Mutations in a minibinder against ComFB

The target was the late competence development protein ComFB from Eubacteriales, possibly a single domain of the full protein. All structures and binding effects described here came from computation, and none was tested by experiment.

Target sequence: MLINMMEHYVDERLSELLKDYNCCKCEVCLEDMKAFSLNRLPPKYVSTVNGQVFTRIKQELESQPSVDLDVAVIQAIQHISAKPRHD

Starting binder sequence: NFFKFIANAIKTTKDKKEKRRLIRMLKGKIRRLKRIVRLLKRIIKNTKDKDEKKKFQALLDEAEKQLAEGERILKEVEKLQ

In silico complex, binder last:
């Protein structure tokens, strides 16, 4: 099955980082943060379980991809929390 | 290098709230590295192919190096409190 591992990384990092932000965490805001993040990150498509495992390890160990993820997610939290599109 | 960046940011930040956030990010990276180390050890144990085992061992060596650096930095920055 073909999956984009970056969606999983963004979900995971949002969950971890949002603990430090006092902002709306509703489904609409979370989806907006995820979309904002994903549009600023390269996709990581994999089609095998071994591909998923290897890609996850490399994502965590490589300096630039790890930093890029954190920056994109932090920027998403800051951007969406400043102007939530719901009530 | 994430650890070099985060260590410098923690040491130069005056805001207590931001410093605590940065320390939590450092702890989070350490936690994720510990999970990677456990995963790699399991993969290596269950891998029979010599070339594949060597490939994953190289990744484990890198992960353990980063984990040791992260833990050293965490001890250093927590002494500054």
């Amino acid at each position: 099955m073909l999956i984009n591992m970056m969606e999983h990384y963004v979900d995971e990092r949002l969950s971890e980082l949002l603990k430090d932000y006092n902002c709306c965490k509703c489904e609409v805001c979370l989806e907006d943060m995820k979309a904002f993040s994903l549009n600023r990150l390269p996709p990581k498509y994999v089609s095998t379980v071994n591909g998923q495992v290897f890609t996850r390890i490399k994502q965590e160990l490589e300096s630039q991809p790890s930093v890029d993820l954190d920056v994109a997610v932090i920027q998403a939290i800051q951007h969406i929390s400043a102007k939530p599109r719901h009530d | 290098n994430f650890f070099k960046f985060i260590a410098n940011a923690i040491k130069t930040t005056k805001d207590k709230k931001e410093k605590r956030r940065l320390i939590r990010m450092l702890k989070g990276k350490i936690r994720r590295l510990k999970r990677i180390v456990r995963l790699l050890k399991r993969i290596i144990k269950n891998t029979k192919d010599k070339d594949e085992k060597k490939k994953f061992q190289a990744l484990l060596d890198e992960a353990e190096k980063q984990l040791a650096e992260g833990e050293r930095i965490l001890k250093e920055v927590e002494k500054l409190q």

The site was largely helical. Target residues F54, I57 and L61 formed a hydrophobic patch, beside an acidic stretch containing E16, D20 and E60 and a further surface around S63, V67 and I74. The 81-residue binder met the site mainly through its second and third helices. Each design was compared with the best so far, called the working design, which was initially the starting sequence.

1. I36Y replaced a binder isoleucine in helix 2 that lay against target I57 and E60. The predicted effect was strongly negative. Tyrosine still touched both residues, but the binder gained contacts near target N50 and V53 while losing hydrogen bonds to target S63 and D20. The bulky ring may have tilted the binder on the site.

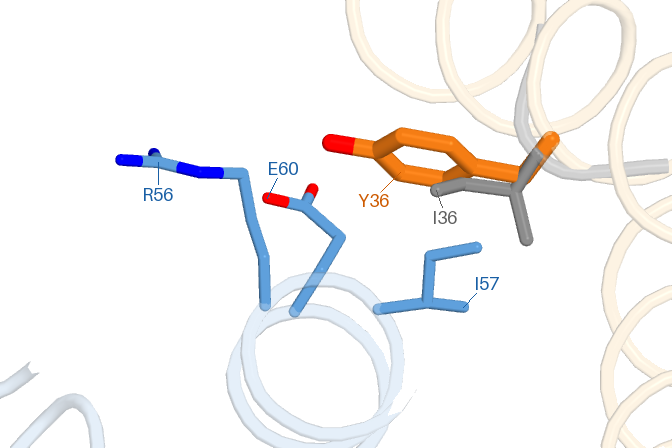
I36Y near target R56, I57 and E60, with the old binder laid onto the new pose, the old side chain gray, the new one orange and target residues blue. Dashes in these pictures mark polar contacts in a single prediction; some don't hold up in repeat predictions, and the text doesn't count them.

2. I36F put phenylalanine in place of the same isoleucine, next to target I57 and E60. By the model, this design was far less likely to bind, and it could not be placed reliably. Since phenylalanine lacks tyrosine's hydroxyl, the ring itself was probably the difficulty in both cases.

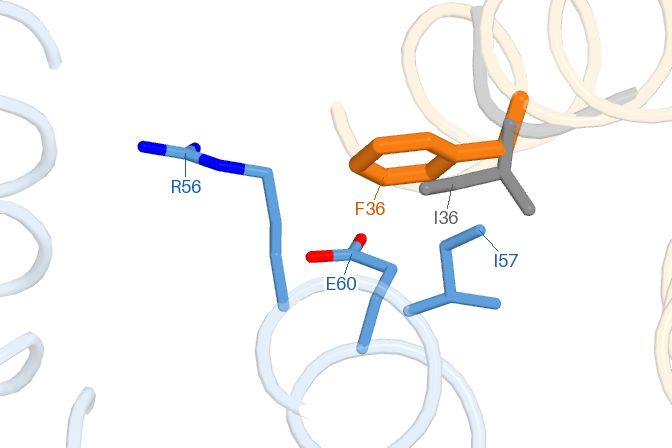
I36F with target R56, I57 and E60.

3. Q66T shortened a glutamine in binder helix 3 that touched target L61 and hydrogen-bonded to its backbone. The mutation was expected to reduce affinity sharply, and the binding mode became uncertain. Threonine may have been too short to reach that backbone.

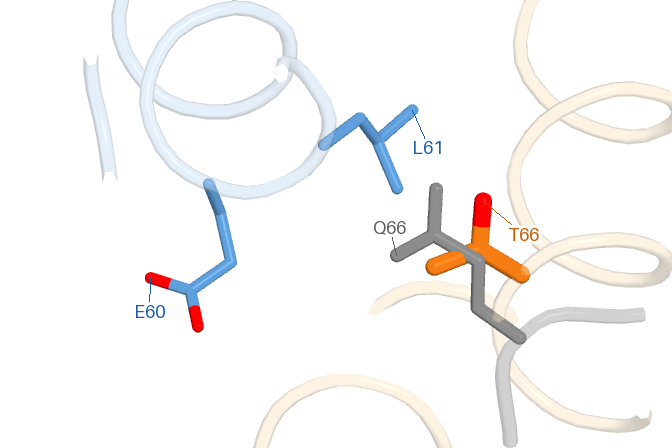
Q66T beside target E60 and L61.

4. R24K exchanged an arginine in binder helix 2 that rested on target D20 and formed a salt bridge with it. The design ranked far worse, with no dependable pose. Lysine kept the positive charge, so the reach and broader hydrogen bonding of arginine's guanidinium group probably mattered.

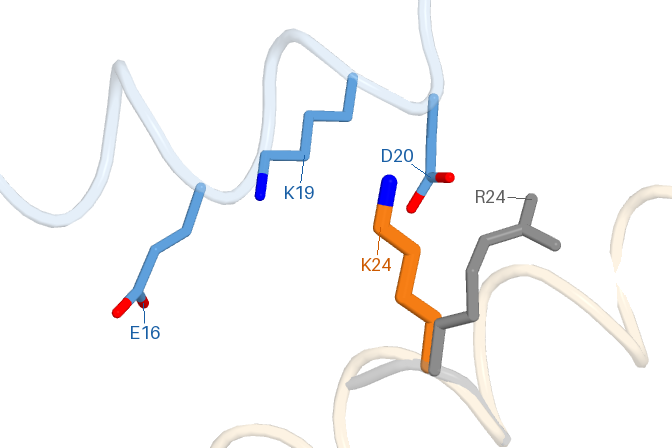
R24K near target E16, K19 and D20, with the variant laid onto the earlier design's pose.

5. R32D reversed the charge of a binder arginine that formed salt bridges with target E16 and E60, although it also lay close to the positively charged target R13. The change was computed to be highly unfavorable, and the binder's position was left in doubt. Aspartate would have removed the bridges and put a negative charge beside the glutamates, likely outweighing any attraction to R13.

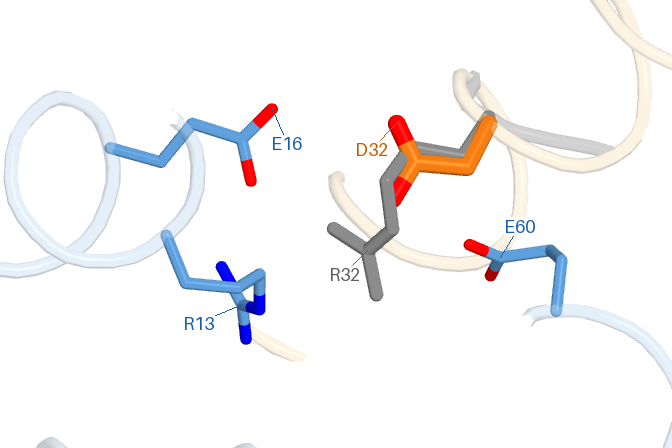
R32D near target R13, E16 and E60, with the variant laid onto the earlier design's pose.

6. I36M gave the binder an unbranched, flexible side chain where isoleucine met target I57 and E60. The predicted effect was negative. Methionine kept both contacts and also reached target L61, so lost contacts did not explain the result. It was nevertheless tolerated better than either ring.

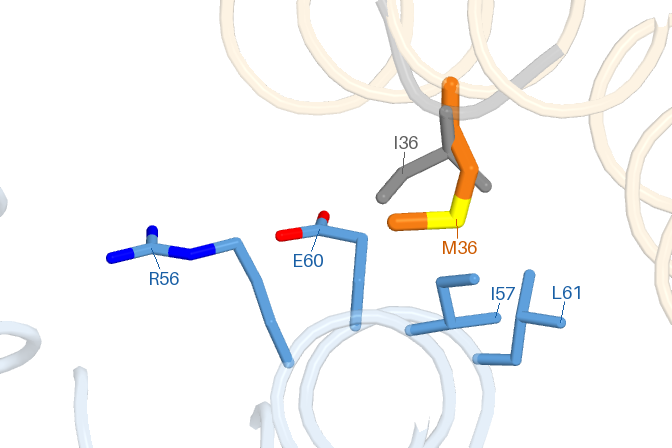
I36M with target R56, I57, E60 and L61.

7. I36G and I43W were made together in binder helix 2, where I36 lay against target I57 and E60 and I43 only grazed target V53 and I57. This design ranked worse. Tryptophan reached target V49, N50 and V53 and hydrogen-bonded to N50, but glycine scarcely met I57, and contacts with target S63 and I74 disappeared. New packing at the edge may not have repaid the loss at the center, though the mutations were not separated.

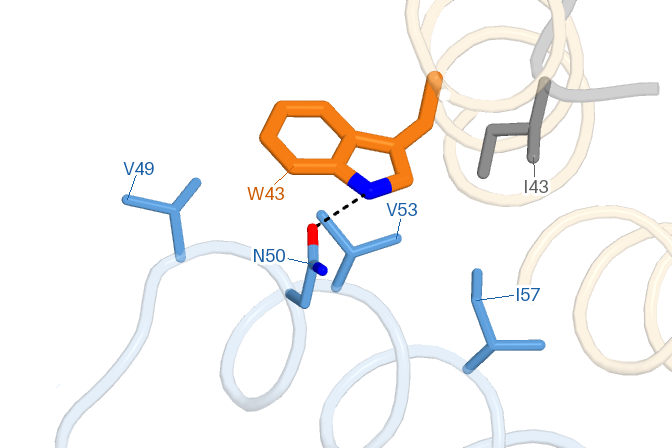
I43W with target V49, N50, V53 and I57.

8. R21Q and R32I replaced two binder arginines. R21 had touched target D20 and Y21 and hydrogen-bonded to the D20 backbone, while R32 had bridged target E16 and E60. The pair was expected to reduce affinity greatly, and no trustworthy pose emerged. Losing positive charge opposite an acidic surface was a plausible cause, but neither mutation could be blamed individually.

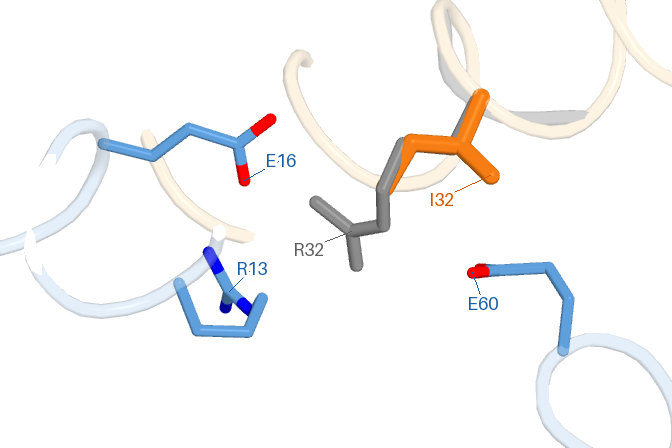
R32I near target R13, E16 and E60, with the variant laid onto the earlier design's pose.

9. K55Q neutralized a lysine in binder helix 3 that lay along target F54. The model judged the design much less likely to bind. Glutamine made only glancing contact with F54, and the distant hydrogen bonds to target S63 and D20 were lost. Lysine's longer hydrocarbon stem, or its charge, may have helped hold the binder against the ring.

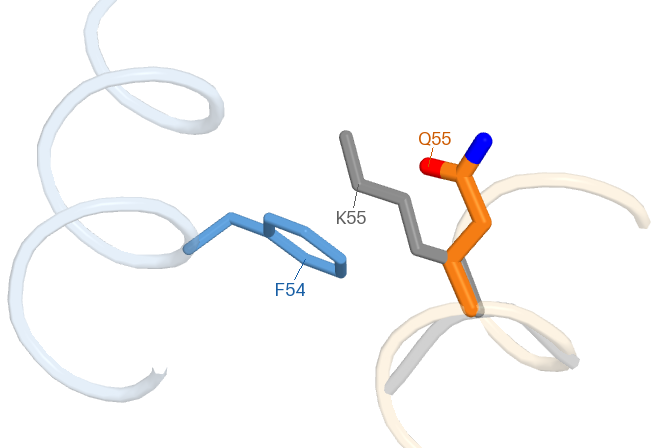
K55Q beside target F54, with the old binder laid onto the new pose.

10. L59F enlarged a leucine in binder helix 3 that sat among target F54, I57 and L61. The mutation was computed to be favorable and entered the working design. Phenylalanine met the same residues, and elsewhere binder R31 gained a salt bridge to target E16. The larger ring probably covered the hydrophobic patch more fully.

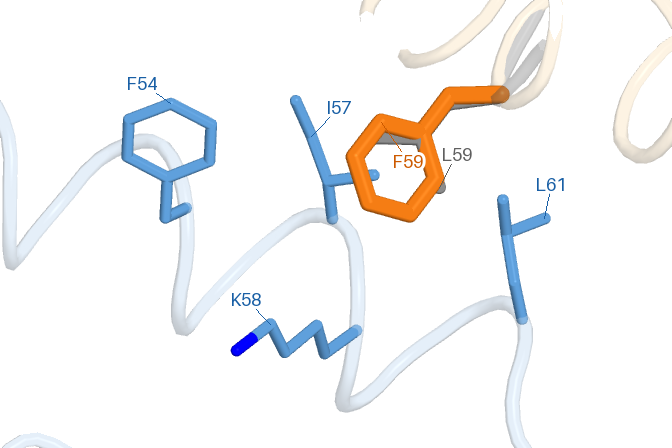
L59F with target F54, I57, K58 and L61.

11. F2Y and F5I altered binder helix 1, where F2 touched target V67 and F5 had no persistent target contact. Together they were expected to enhance affinity, and both were carried forward. Y2 contacted target S66, V67 and D70, hydrogen-bonding to D70 and, through a backbone interaction, to S63. I5 only brushed V67, and the binder's R31 bridge was lost. A hydroxyl suited to this partly polar surface could explain the gain, but F2Y was not tried alone.

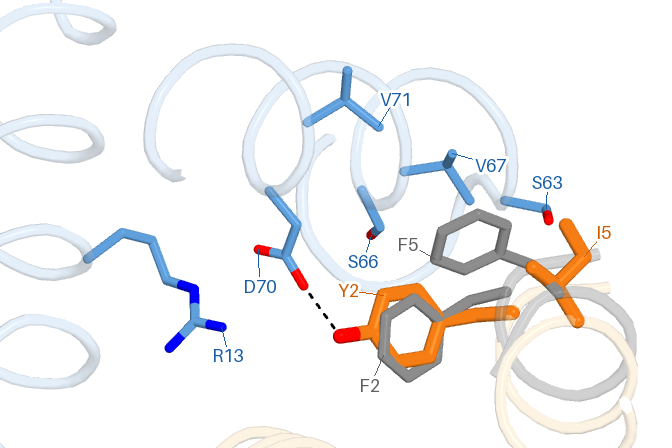
F2Y and F5I with target R13, S63, S66, V67, D70 and V71.

12. R32V and I36N changed the binder arginine that bridged target E16 and E60 and the isoleucine next to target I57 and E60. The design ranked far below the working design. Valine only touched E60, while asparagine hydrogen-bonded to E60 but no longer met I57. Binder K29 also lost its salt bridge to E60. The added hydrogen bond was apparently a poor exchange for charge pairing and hydrophobic contact.

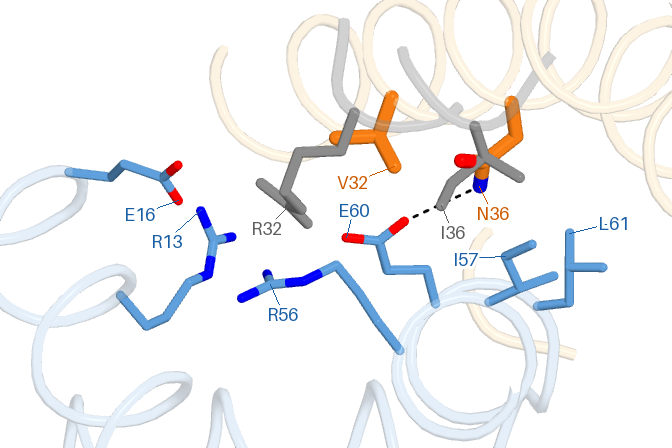
R32V and I36N with target R13, E16, R56, I57, E60 and L61.

13. L39A shrank a binder leucine that touched target I57, and A63L enlarged a binder alanine that touched target L61. By the model, the result was less likely to bind. L63 still met L61, but A39 made no lasting contact, binder I36 slipped off I57, and binder Y2 lost its hydrogen bond to target S63. Uncovering I57 may have been the cost, although crowding by L63 could not be excluded.

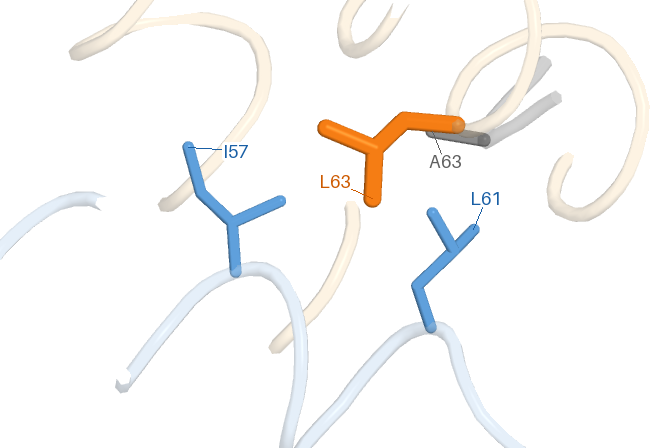
A63L with target I57 and L61.

14. I36M was repeated in the working design that now carried F2Y, F5I and L59F, with the isoleucine still against target I57 and E60. The predicted effect was neutral, and the mutation was not kept. Methionine added a contact with target R56, while binder F59 lost one with target K58. The contrast with design 6 suggested that tolerance of methionine depended on the rest of the binder.

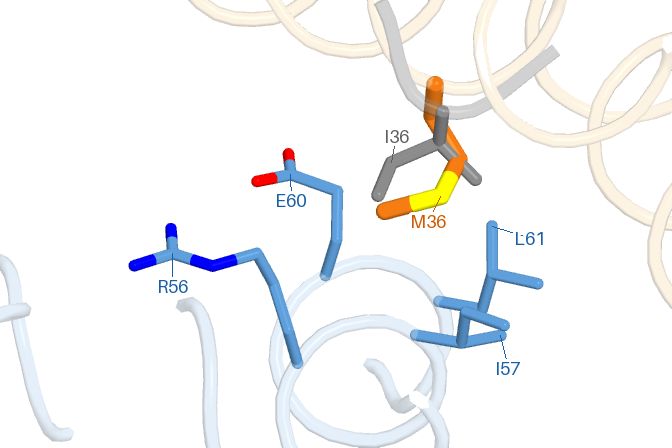
I36M with target R56, I57, E60 and L61.

15. R32Y and I36Y replaced both the binder arginine paired with target E16 and E60 and the isoleucine beside target I57 and E60. The combination was computed to be very unfavorable, and the model found no convincing placement. This agreed with the earlier penalties for a ring at position 36 and for designs lacking R32, though the share of each was unknown.

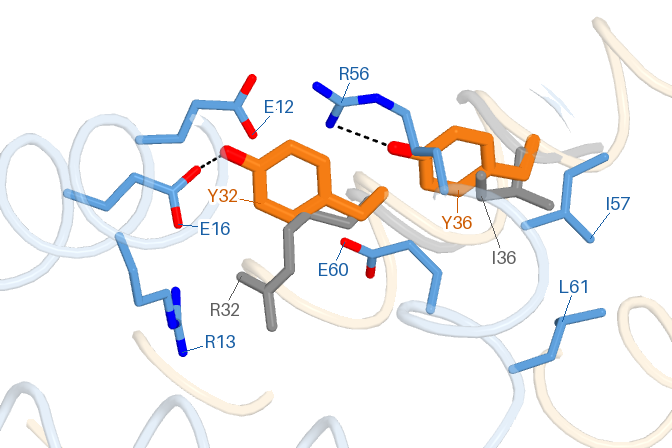
R32Y and I36Y with target E12, R13, E16, R56, I57, E60 and L61.

16. G28L added a side chain in binder helix 2, where glycine had made no consistent target contact. The predicted effect was positive, and the mutation joined the working design. Leucine settled against target E16. Binder R24 gained a hydrogen bond to the E16 backbone but came near the like charge of target K19, and binder M25 lost contact with target L17. Leucine probably filled unused space and may also have steadied the helix.

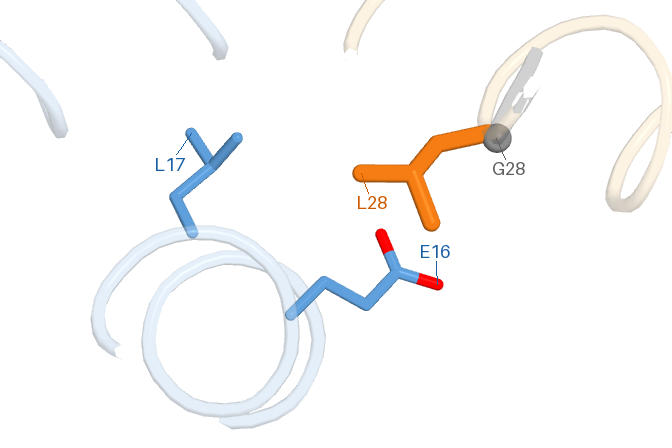
G28L with target E16 and L17.

17. F56Y added a hydroxyl to a phenylalanine in binder helix 3 that touched target F54. Expected affinity was essentially unchanged, so F56 was retained. Tyrosine only skimmed target F54 and I57, and binder F59 lost contact with target K58. The hydroxyl appeared to find no useful partner on the target.

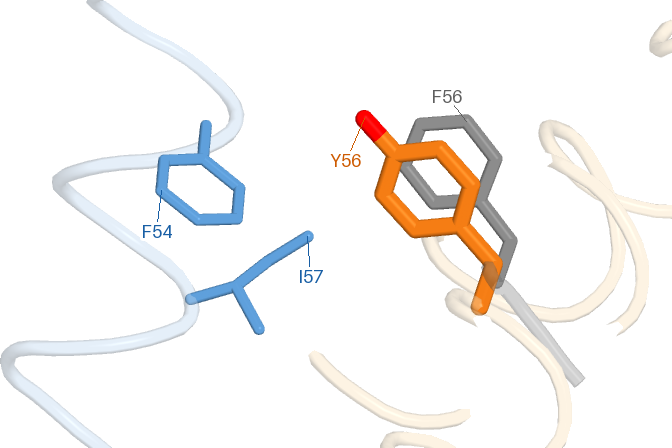
F56Y with target F54 and I57.

Design 16 was the best overall, carrying F2Y, F5I, G28L and L59F. It ranked far better than the starting binder, and its interface was predicted with confidence.

Final binder sequence: NYFKIIANAIKTTKDKKEKRRLIRMLKLKIRRLKRIVRLLKRIIKNTKDKDEKKKFQAFLDEAEKQLAEGERILKEVEKLQ

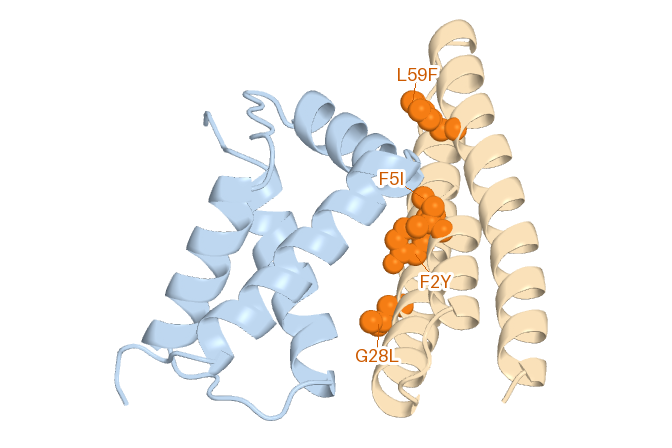
The whole final complex, with the target pale blue, the binder pale orange and side chains that differ from the start as orange spheres.

The predictions favored a binder that covered the hydrophobic patch of target F54, I57 and L61 with side chains of the appropriate size. That meant an aromatic ring at binder position 59 but an aliphatic residue, preferably isoleucine, at 36, supported by L39, L40 and the long stem of K55. Opposite target E16, D20 and E60, they favored positive charge, particularly binder R24 and R32, with R21 and K29 also contributing contacts. Leucine at binder position 28 added packing against E16. Toward the edges, the preferred design kept binder Q66 within reach of the target L61 backbone and placed binder Y2, introduced together with I5, against target V67 and D70.

The predictions argued against rings at binder position 36, a negative charge at 32, and even the seemingly mild substitutions R24K, K55Q and Q66T. Paired mutations that removed R32 or gave up packing on target I57 also fared poorly, even when they made new contacts elsewhere.